Engineer: The surface this nanobody covers is a patch of strands and adjoining loops on a bacterial nuclear transport factor 2 family protein.

The target is: MSEVEIPEPVASFVDAVNRHDDAAFLDAFTENGVVDDWGRSFAGRAAIKGWSDVEFIGSRGVLTPEEVAVSGDTVTVVGDWRSNHANGRSKFVFEVDGDRLAKMTIREG

The starting binder, our first baseline, is: QLQLVESGGGLVQAGGSMRLSCAASRNIDKFMMGWHRQAPGKQRELVAKILESQTGYADSVKGRFTISRDNTKNTVYLQMNSLKVEDTAVYYCAAAEVGSPEEYWGQGTQVTVSS

A model of the two together, with the target as the first chain:
């Protein structure tokens, strides 16, 4: 069994997502953080929450990581995404700013 | 504003094929396009999506359905093969402009698969 090592703050973020912890999920982003979901852009925590309540945390999504790559402040996690909204192998690209995420970009994995 | 009109739905025998079209009122070059469906008594679910050359599919339709787009005609297609009774639903075309949180939806087209 391959264990995928994910650096902080991304590891804690993935844990929060998989626990469906809305407050921890939102707090992981910088105040002006951005989610880019296949080109759909949600800037700031309020917009991210609106999207997440329907399509991410609210859909009870679970990410099972398979691959992790780190390049500077960019962390890429590829894994299996299971939710009530969408399912499939997905690529999550995180732009890290200190202890928080400036951006999460979702594409096909 | 972007308006989307679906066509091509109807009645088909299980095992058959059907192609849905979604005509957009203007250029779709900078849009993520998608197909969703809603069966009676169920929640709307994503079927397929396309952003530039990248495509994504629901597990239940992989290998049977193909999304494609022709930007010169402002049109998105869903080719549905090996149809099952479980594919019976209203199919909706959806679009989101890149960099925007807003989605645009068509009014839907009924697909009915009979055994």
């Amino acid at each position: 069994m391959s264990e995928v090592e994910i650096p902080e703050p991304v590891a804690s973020f993935v844990d929060a997502v998989n626990r469906h912890d809305d407050a921890a999920f939102l707090d992981a982003f910088t105040e002006n953080g951005v989610v880019d979901d296949w080109g759909r852009s949600f800037a700031g925590r309020a917009a991210i929450k609106g999207w997440s309540d329907v399509e991410f945390i609210g859909s009870r999504g679970v990410l099972t990581p398979e691959e992790v790559a780190v390049s500077g402040d960019t962390v890429t996690v590829v894994g299996d995404w299971r939710s009530n909204h969408a399912n499939g192998r997905s690529k999550f690209v995180f732009e890290v700013d200190g202890d928080r995420l400036a951006k999460m970009t979702i594409r096909e994995g | 504003q972007l308006q989307l009109v679906e066509s091509g739905g109807g009645l088909v025998q299980a095992g058959g094929s059907m192609r849905l079209s979604c005509a957009a009122s203007r250029n779709i070059d900078k849009f993520m396009m998608g197909w969703h469906r809603q069966a009676p008594g169920k929640q709307r679910e994503l079927v397929a999506k396309i952003l530039e050359s990248q495509t994504g599919y629901a597990d239940s339709v992989k290998g049977r359905f193909t999304i494609s787009r022709d930007n010169t005609k402002n049109t998105v297609y869903l080719q549905m093969n090996s149809l099952k009774v479980e594919d019976t639903a209203v199919y909706y075309c959806a679009a989101a402009e890149v960099g925007s949180p807003e989605e645009y939806w068509g009014q839907g087209t009924q697909v009915t698969v009979s055994s």

How do they meet?

Analyst: Every structure and binding effect here is computed, not measured. Numbering runs sequentially along each chain, without an antibody scheme. Binder M32, K49, L51 and Q54 surround target W38. The binder's CDR3 pairs its backbone with target G39 and S41 and covers R40 and F42, while framework D59 forms a salt bridge with target R82.

Engineer: In CDR2, L51 rests against target W38 and R107, and in CDR3, V98 grazes target G39. What's L51F+V98L likely to do to binding?

Analyst: Likely diminish it. The variant has no reliable predicted placement. Both side chains grow, so crowding is plausible, but this step cannot separate their effects.

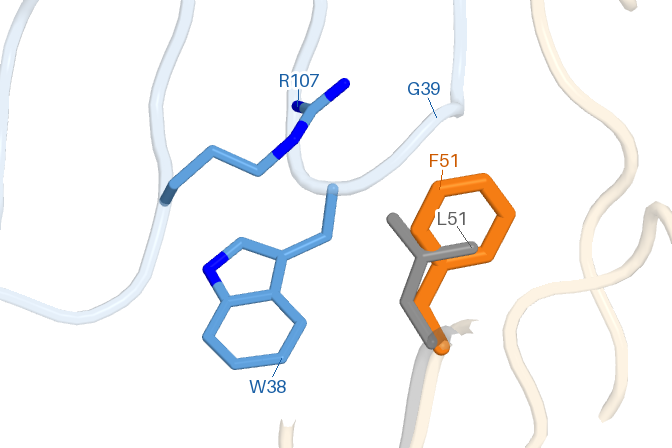
L51F overlaid on the baseline pose, with the old side chain gray, the new one orange, and target W38, G39 and R107 blue. Here and below, any dashes link polar atoms that lie close in one sampled model; the text goes by what most predictions agree on, which may be fewer bonds.

Engineer: Q54 in CDR2 also lies against target W38. Evaluate the effect of Q54M on affinity.

Analyst: Predicted affinity decreases, and the new contacts are uncertain. Methionine has similar reach but no amide, so the polar tip may matter here.

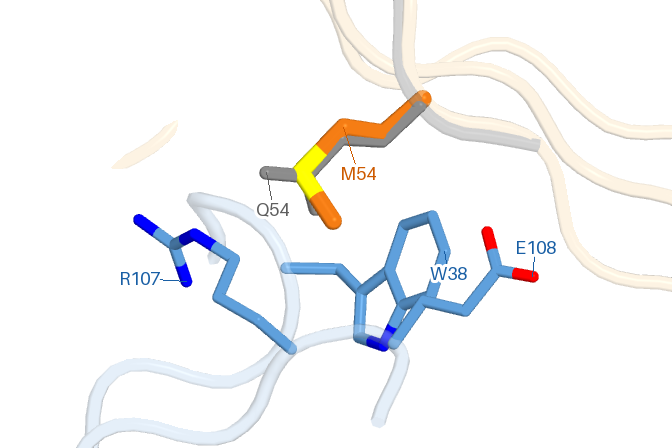
Q54M overlaid on the baseline pose, beside target W38, R107 and E108.

Engineer: Does L51F alone, replacing the leucine against target W38 and R107, tend to improve or spoil binding?

Analyst: It tends to spoil it in the predictions, even without V98L. No clear pose emerges, but the space beside those target residues may suit leucine's shape better than a rigid ring.

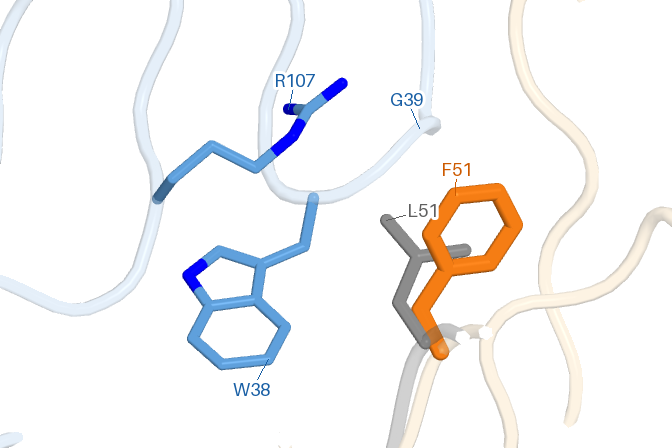
L51F superimposed on the baseline, with target W38, G39 and R107.

Engineer: M32 in CDR1 touches target W38 and R40. Evaluate M32W: better binder, worse binder, or equivalent?

Analyst: A worse binder, as modelled, with no dependable placement. Flexible methionine can bend between large neighbors, where a bulky indole probably cannot.

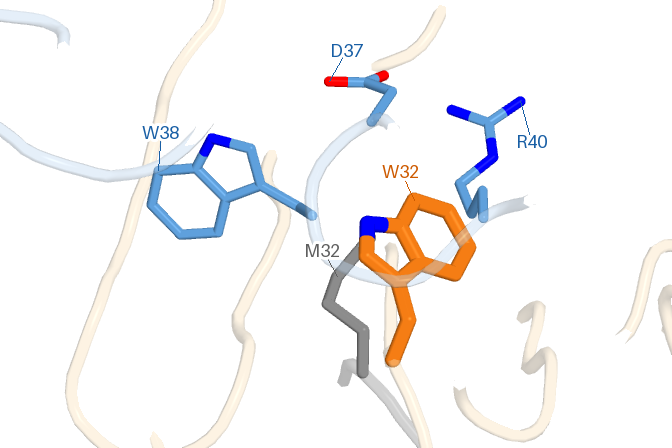
M32W with target D37, W38 and R40.

Engineer: E103 in CDR3 forms a salt bridge with target R40. Would E103W bind more weakly than the baseline, or more strongly?

Analyst: More weakly, the prediction suggests. Its contacts are unresolved. The charge is gone, but the trouble could equally be fitting a broad ring beside the arginine.

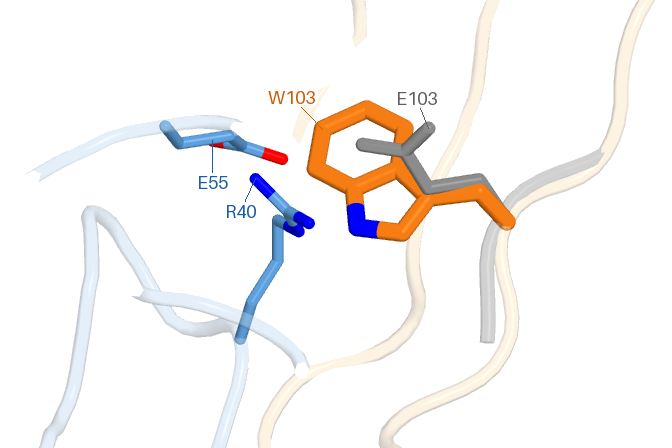
E103W overlaid on the baseline pose, near target R40 and E55.

Engineer: I'm deciding whether to order E103D, which keeps the charge that pairs with target R40. Does it bind better or worse?

Analyst: Worse; predicted binding drops, and the pose is uncertain. Negative charge alone seems insufficient. Aspartate is one carbon shorter, so reach may matter.

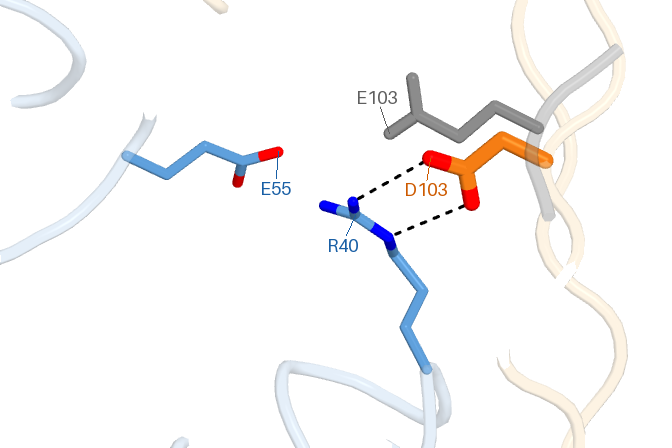
E103D near target R40 and E55.

Engineer: Y57 in CDR2 has no consistent target contact, while E103 has that bridge to target R40. What's Y57L+E103H likely to do?

Analyst: Diminish binding, by the prediction, leaving no trustworthy pose. Histidine's short ring may suit the arginine poorly, although Y57L could also contribute.

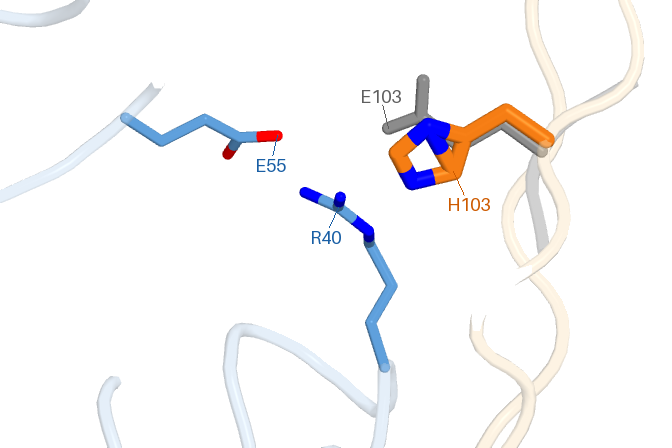
E103H superimposed on the baseline, with target R40 and E55.

Engineer: G99 in CDR3 hydrogen-bonds to target G39, backbone to backbone. Evaluate the effect of G99R on affinity.

Analyst: Computed affinity decreases, and the binder cannot be placed with confidence. Such close pairing may depend on glycine's small size or its unusual freedom of backbone angles.

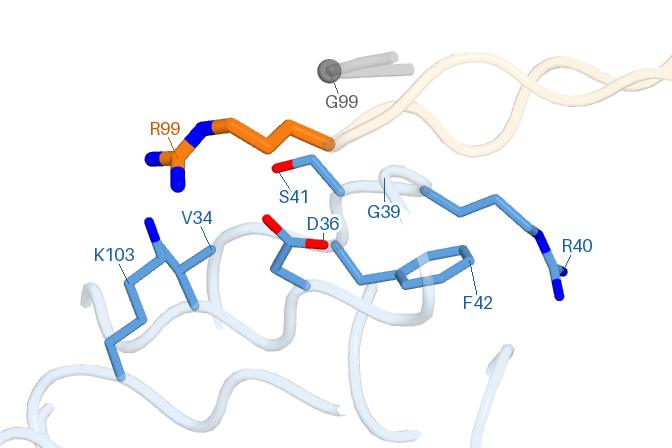
G99R overlaid on the baseline pose, among target residues including D36, G39, R40 and S41.

Engineer: L51F+E97R changes the leucine on target W38 and R107, plus a CDR3 glutamate that skims target G39. Does it tend to improve or spoil binding?

Analyst: It is expected to spoil it, with no settled pose. L51F is already unfavorable alone, so we learn only that the charge reversal fails to rescue it.

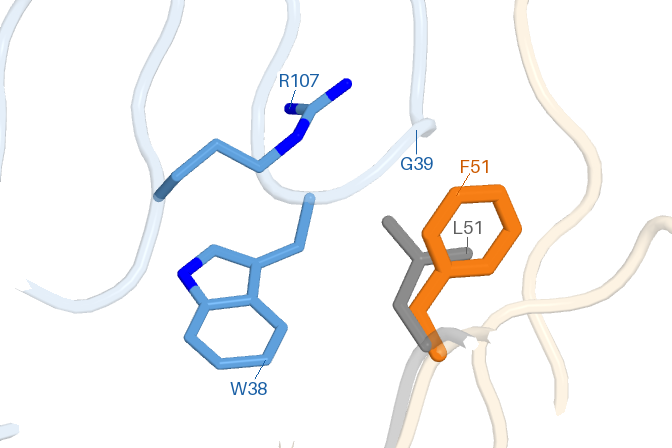
L51F laid over the baseline, beside target W38, G39 and R107.

Engineer: L51I+E103R alters that same leucine and the glutamate paired with target R40. Better binder, worse, or equivalent?

Analyst: Predicted to be worse, without a reliable arrangement. Arginine would bring a positive charge toward target R40, and isoleucine branches closer to the backbone than leucine. Either could hurt.

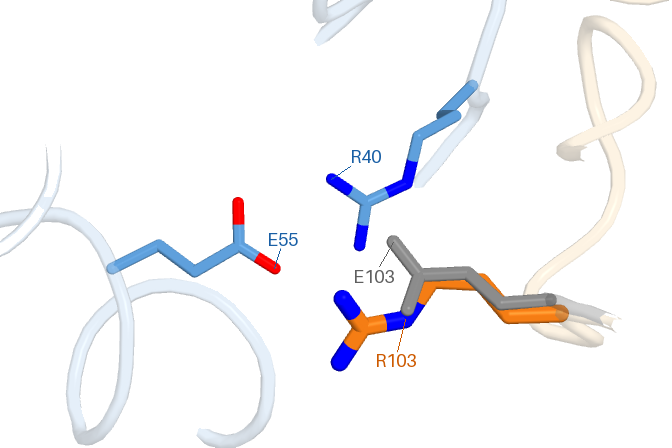
E103R overlaid on the baseline pose, near target R40 and E55.

Engineer: G56 in CDR2 only brushes target W38 and E108. Would G56E bind more weakly or more strongly?

Analyst: More strongly, by the prediction, so G56E joins the baseline. The glutamate lies against target W38, and binder Q54 gains contact with target E108. The new side chain's carbon stem probably covers ring surface that glycine leaves open, and may help settle the loop.

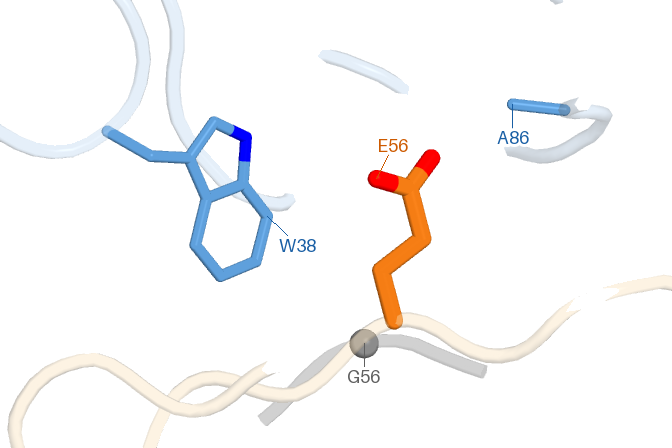
G56E with target W38 and A86.

Engineer: S53 in CDR2 grazes target E108, and S100 in CDR3 shares a backbone hydrogen bond with target S41. If I order S53A+S100N, should I expect better or worse binding?

Analyst: Better; modelled binding improves, and both substitutions carry forward. Each position keeps its previous contact. Elsewhere, like charges draw close: binder K62 to target R82, and binder E103 to target E55. These contacts don't explain the gain, and neither substitution can be credited alone.

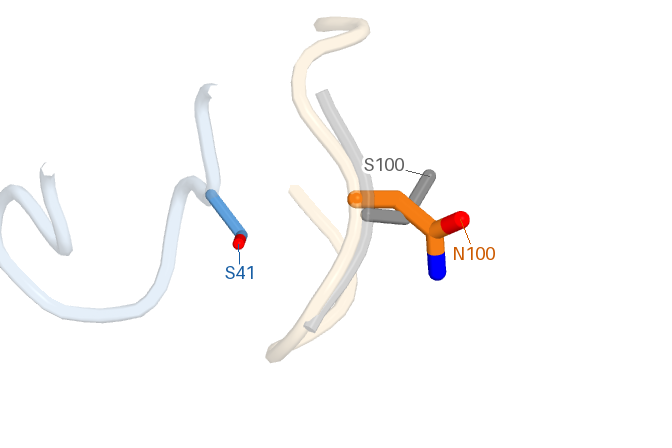
S100N beside target S41.

Engineer: G99 pairs with the backbone of target G39. E103 lies along target R40 and salt-bridges it, close to target E55. What's G99I+E103M likely to do?

Analyst: Greatly diminish predicted binding. No credible pose remains. Given G99R, I suspect isoleucine disrupts the backbone pairing, but this step doesn't isolate it.

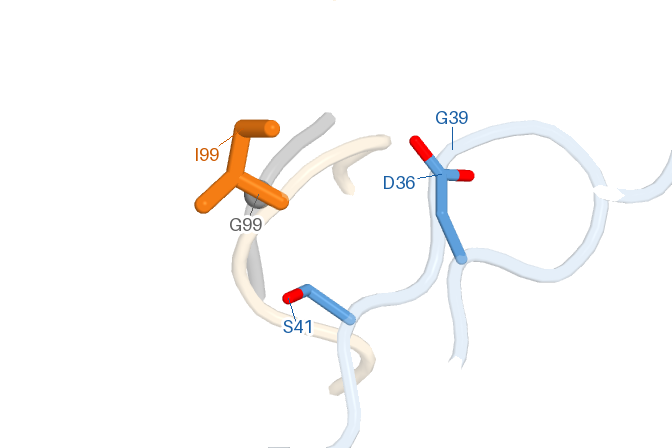
G99I superimposed on the baseline, with target D36, G39 and S41.

Engineer: Q54 now contacts target W38, R107 and E108, hydrogen-bonding to the backbone of the last. V98 rests on target G39. Evaluate the effect of Q54Y+V98Q on affinity.

Analyst: Predicted affinity decreases sharply, and the contacts cannot be read reliably. Tyrosine may fail to reproduce glutamine's hydrogen bond, or V98Q may spoil a small nonpolar contact.

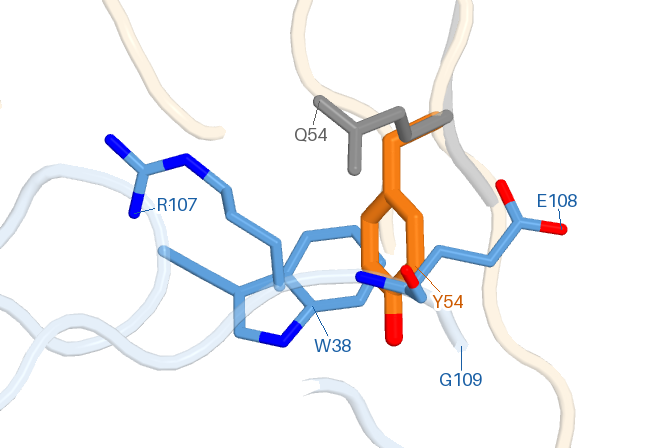
Q54Y overlaid on the baseline pose, beside target W38, R107, E108 and G109.

Engineer: K49V+Q54H replaces that same glutamine and a CDR2 lysine lying against target W38. Does it tend to improve or spoil binding?

Analyst: It tends to spoil it badly, as computed, with no firm placement. Valine lacks lysine's long stem, and histidine may miss the backbone of target E108. Their shares of the loss are unknown.

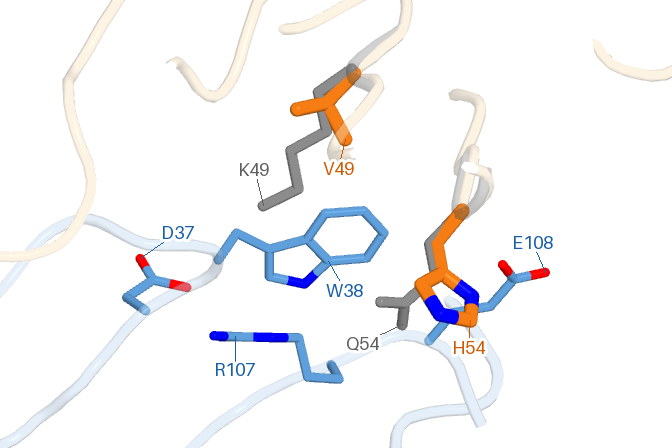
K49V+Q54H laid over the baseline, with target D37, W38, R107 and E108.

Engineer: A96 in CDR3 sits against target R40. Evaluate A96W: better, worse, or equivalent?

Analyst: A far worse binder in the prediction, with an unresolved pose. Alanine probably occupies a tight space that cannot take an indole.

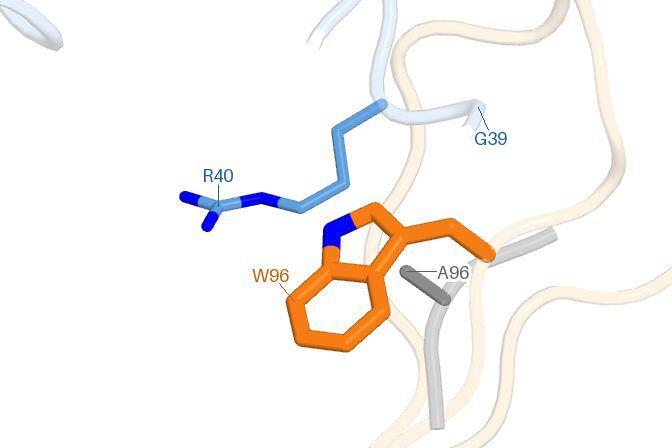
A96W beside target G39 and R40.

Engineer: N100 holds the backbone bond to target S41, and E103 still bridges to target R40 near target E55. Would N100S+E103M bind more weakly or more strongly?

Analyst: More strongly, as modelled, making it the new baseline. The restored serine keeps the backbone bond, and methionine lies along target R40 without a salt bridge. A slender neutral chain may preserve packing while easing repulsion from target E55, though the substitutions aren't separated. This also points toward G99I as the problem in G99I+E103M.

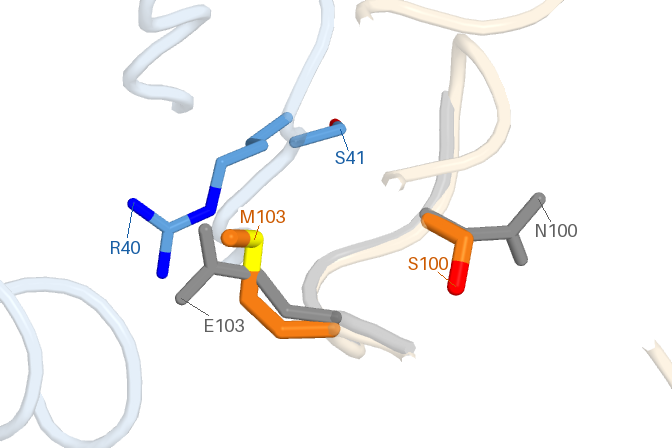
N100S+E103M with target R40 and S41.

Engineer: L51 still touches target W38 and R107, and Y57 now just reaches target N87. I'm considering ordering L51I+Y57F. Does it bind better or worse?

Analyst: Much worse; predicted binding drops steeply, with no convincing pose. Both changes look conservative, but every variant replacing L51 loses ground, suggesting that leucine's exact shape matters. Losing the tyrosine hydroxyl could contribute too.

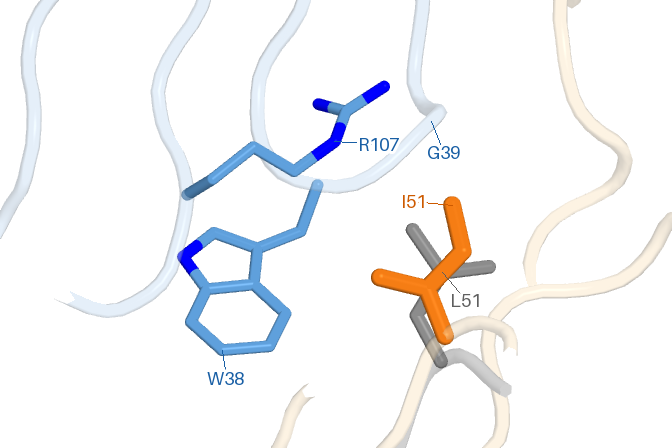
L51I beside target W38, G39 and R107.

Engineer: Which design ranks best overall?

Analyst: The one carrying S53A+G56E+E103M. It is predicted to bind far better than the start, with moderate confidence in its interface.

Its sequence is: QLQLVESGGGLVQAGGSMRLSCAASRNIDKFMMGWHRQAPGKQRELVAKILEAQTEYADSVKGRFTISRDNTKNTVYLQMNSLKVEDTAVYYCAAAEVGSPEMYWGQGTQVTVSS

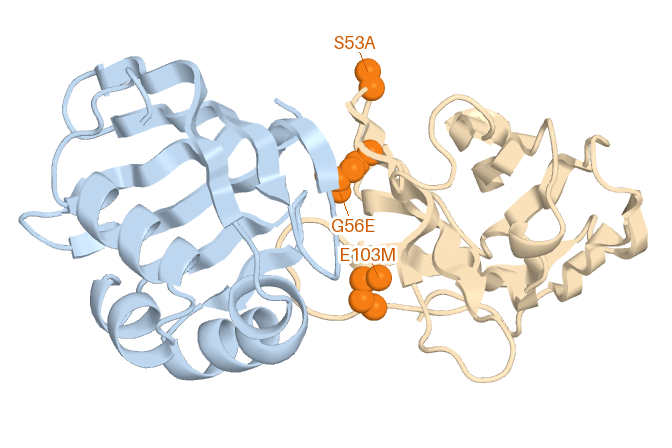
The whole final complex, with the target pale blue, the binder pale orange, and the side chains of S53A, G56E and E103M as orange spheres.

Engineer: What does this target want from a binder?

Analyst: The predictions favor surrounding target W38 with nonaromatic side chains: binder M32, K49, L51, Q54 and E56. Of these, E56 is the gain shown by a single substitution. Binder Q54 and T55 also hydrogen-bond with target E108, and D59 keeps its salt bridge to target R82.

Along target G39 to F42, they favor a close-fitting CDR3, with a small A96, backbone pairing through G99 and S100, and P101 against target F42. Binder position 103 seems to need a slender side chain that reaches along target R40, and a salt bridge there appears dispensable.

They disfavor large rings at binder positions 32, 51, 96 and 103, a shortened acid at 103, bulk at 99, and the replacements tried for L51 and Q54, though some of that evidence comes from paired substitutions.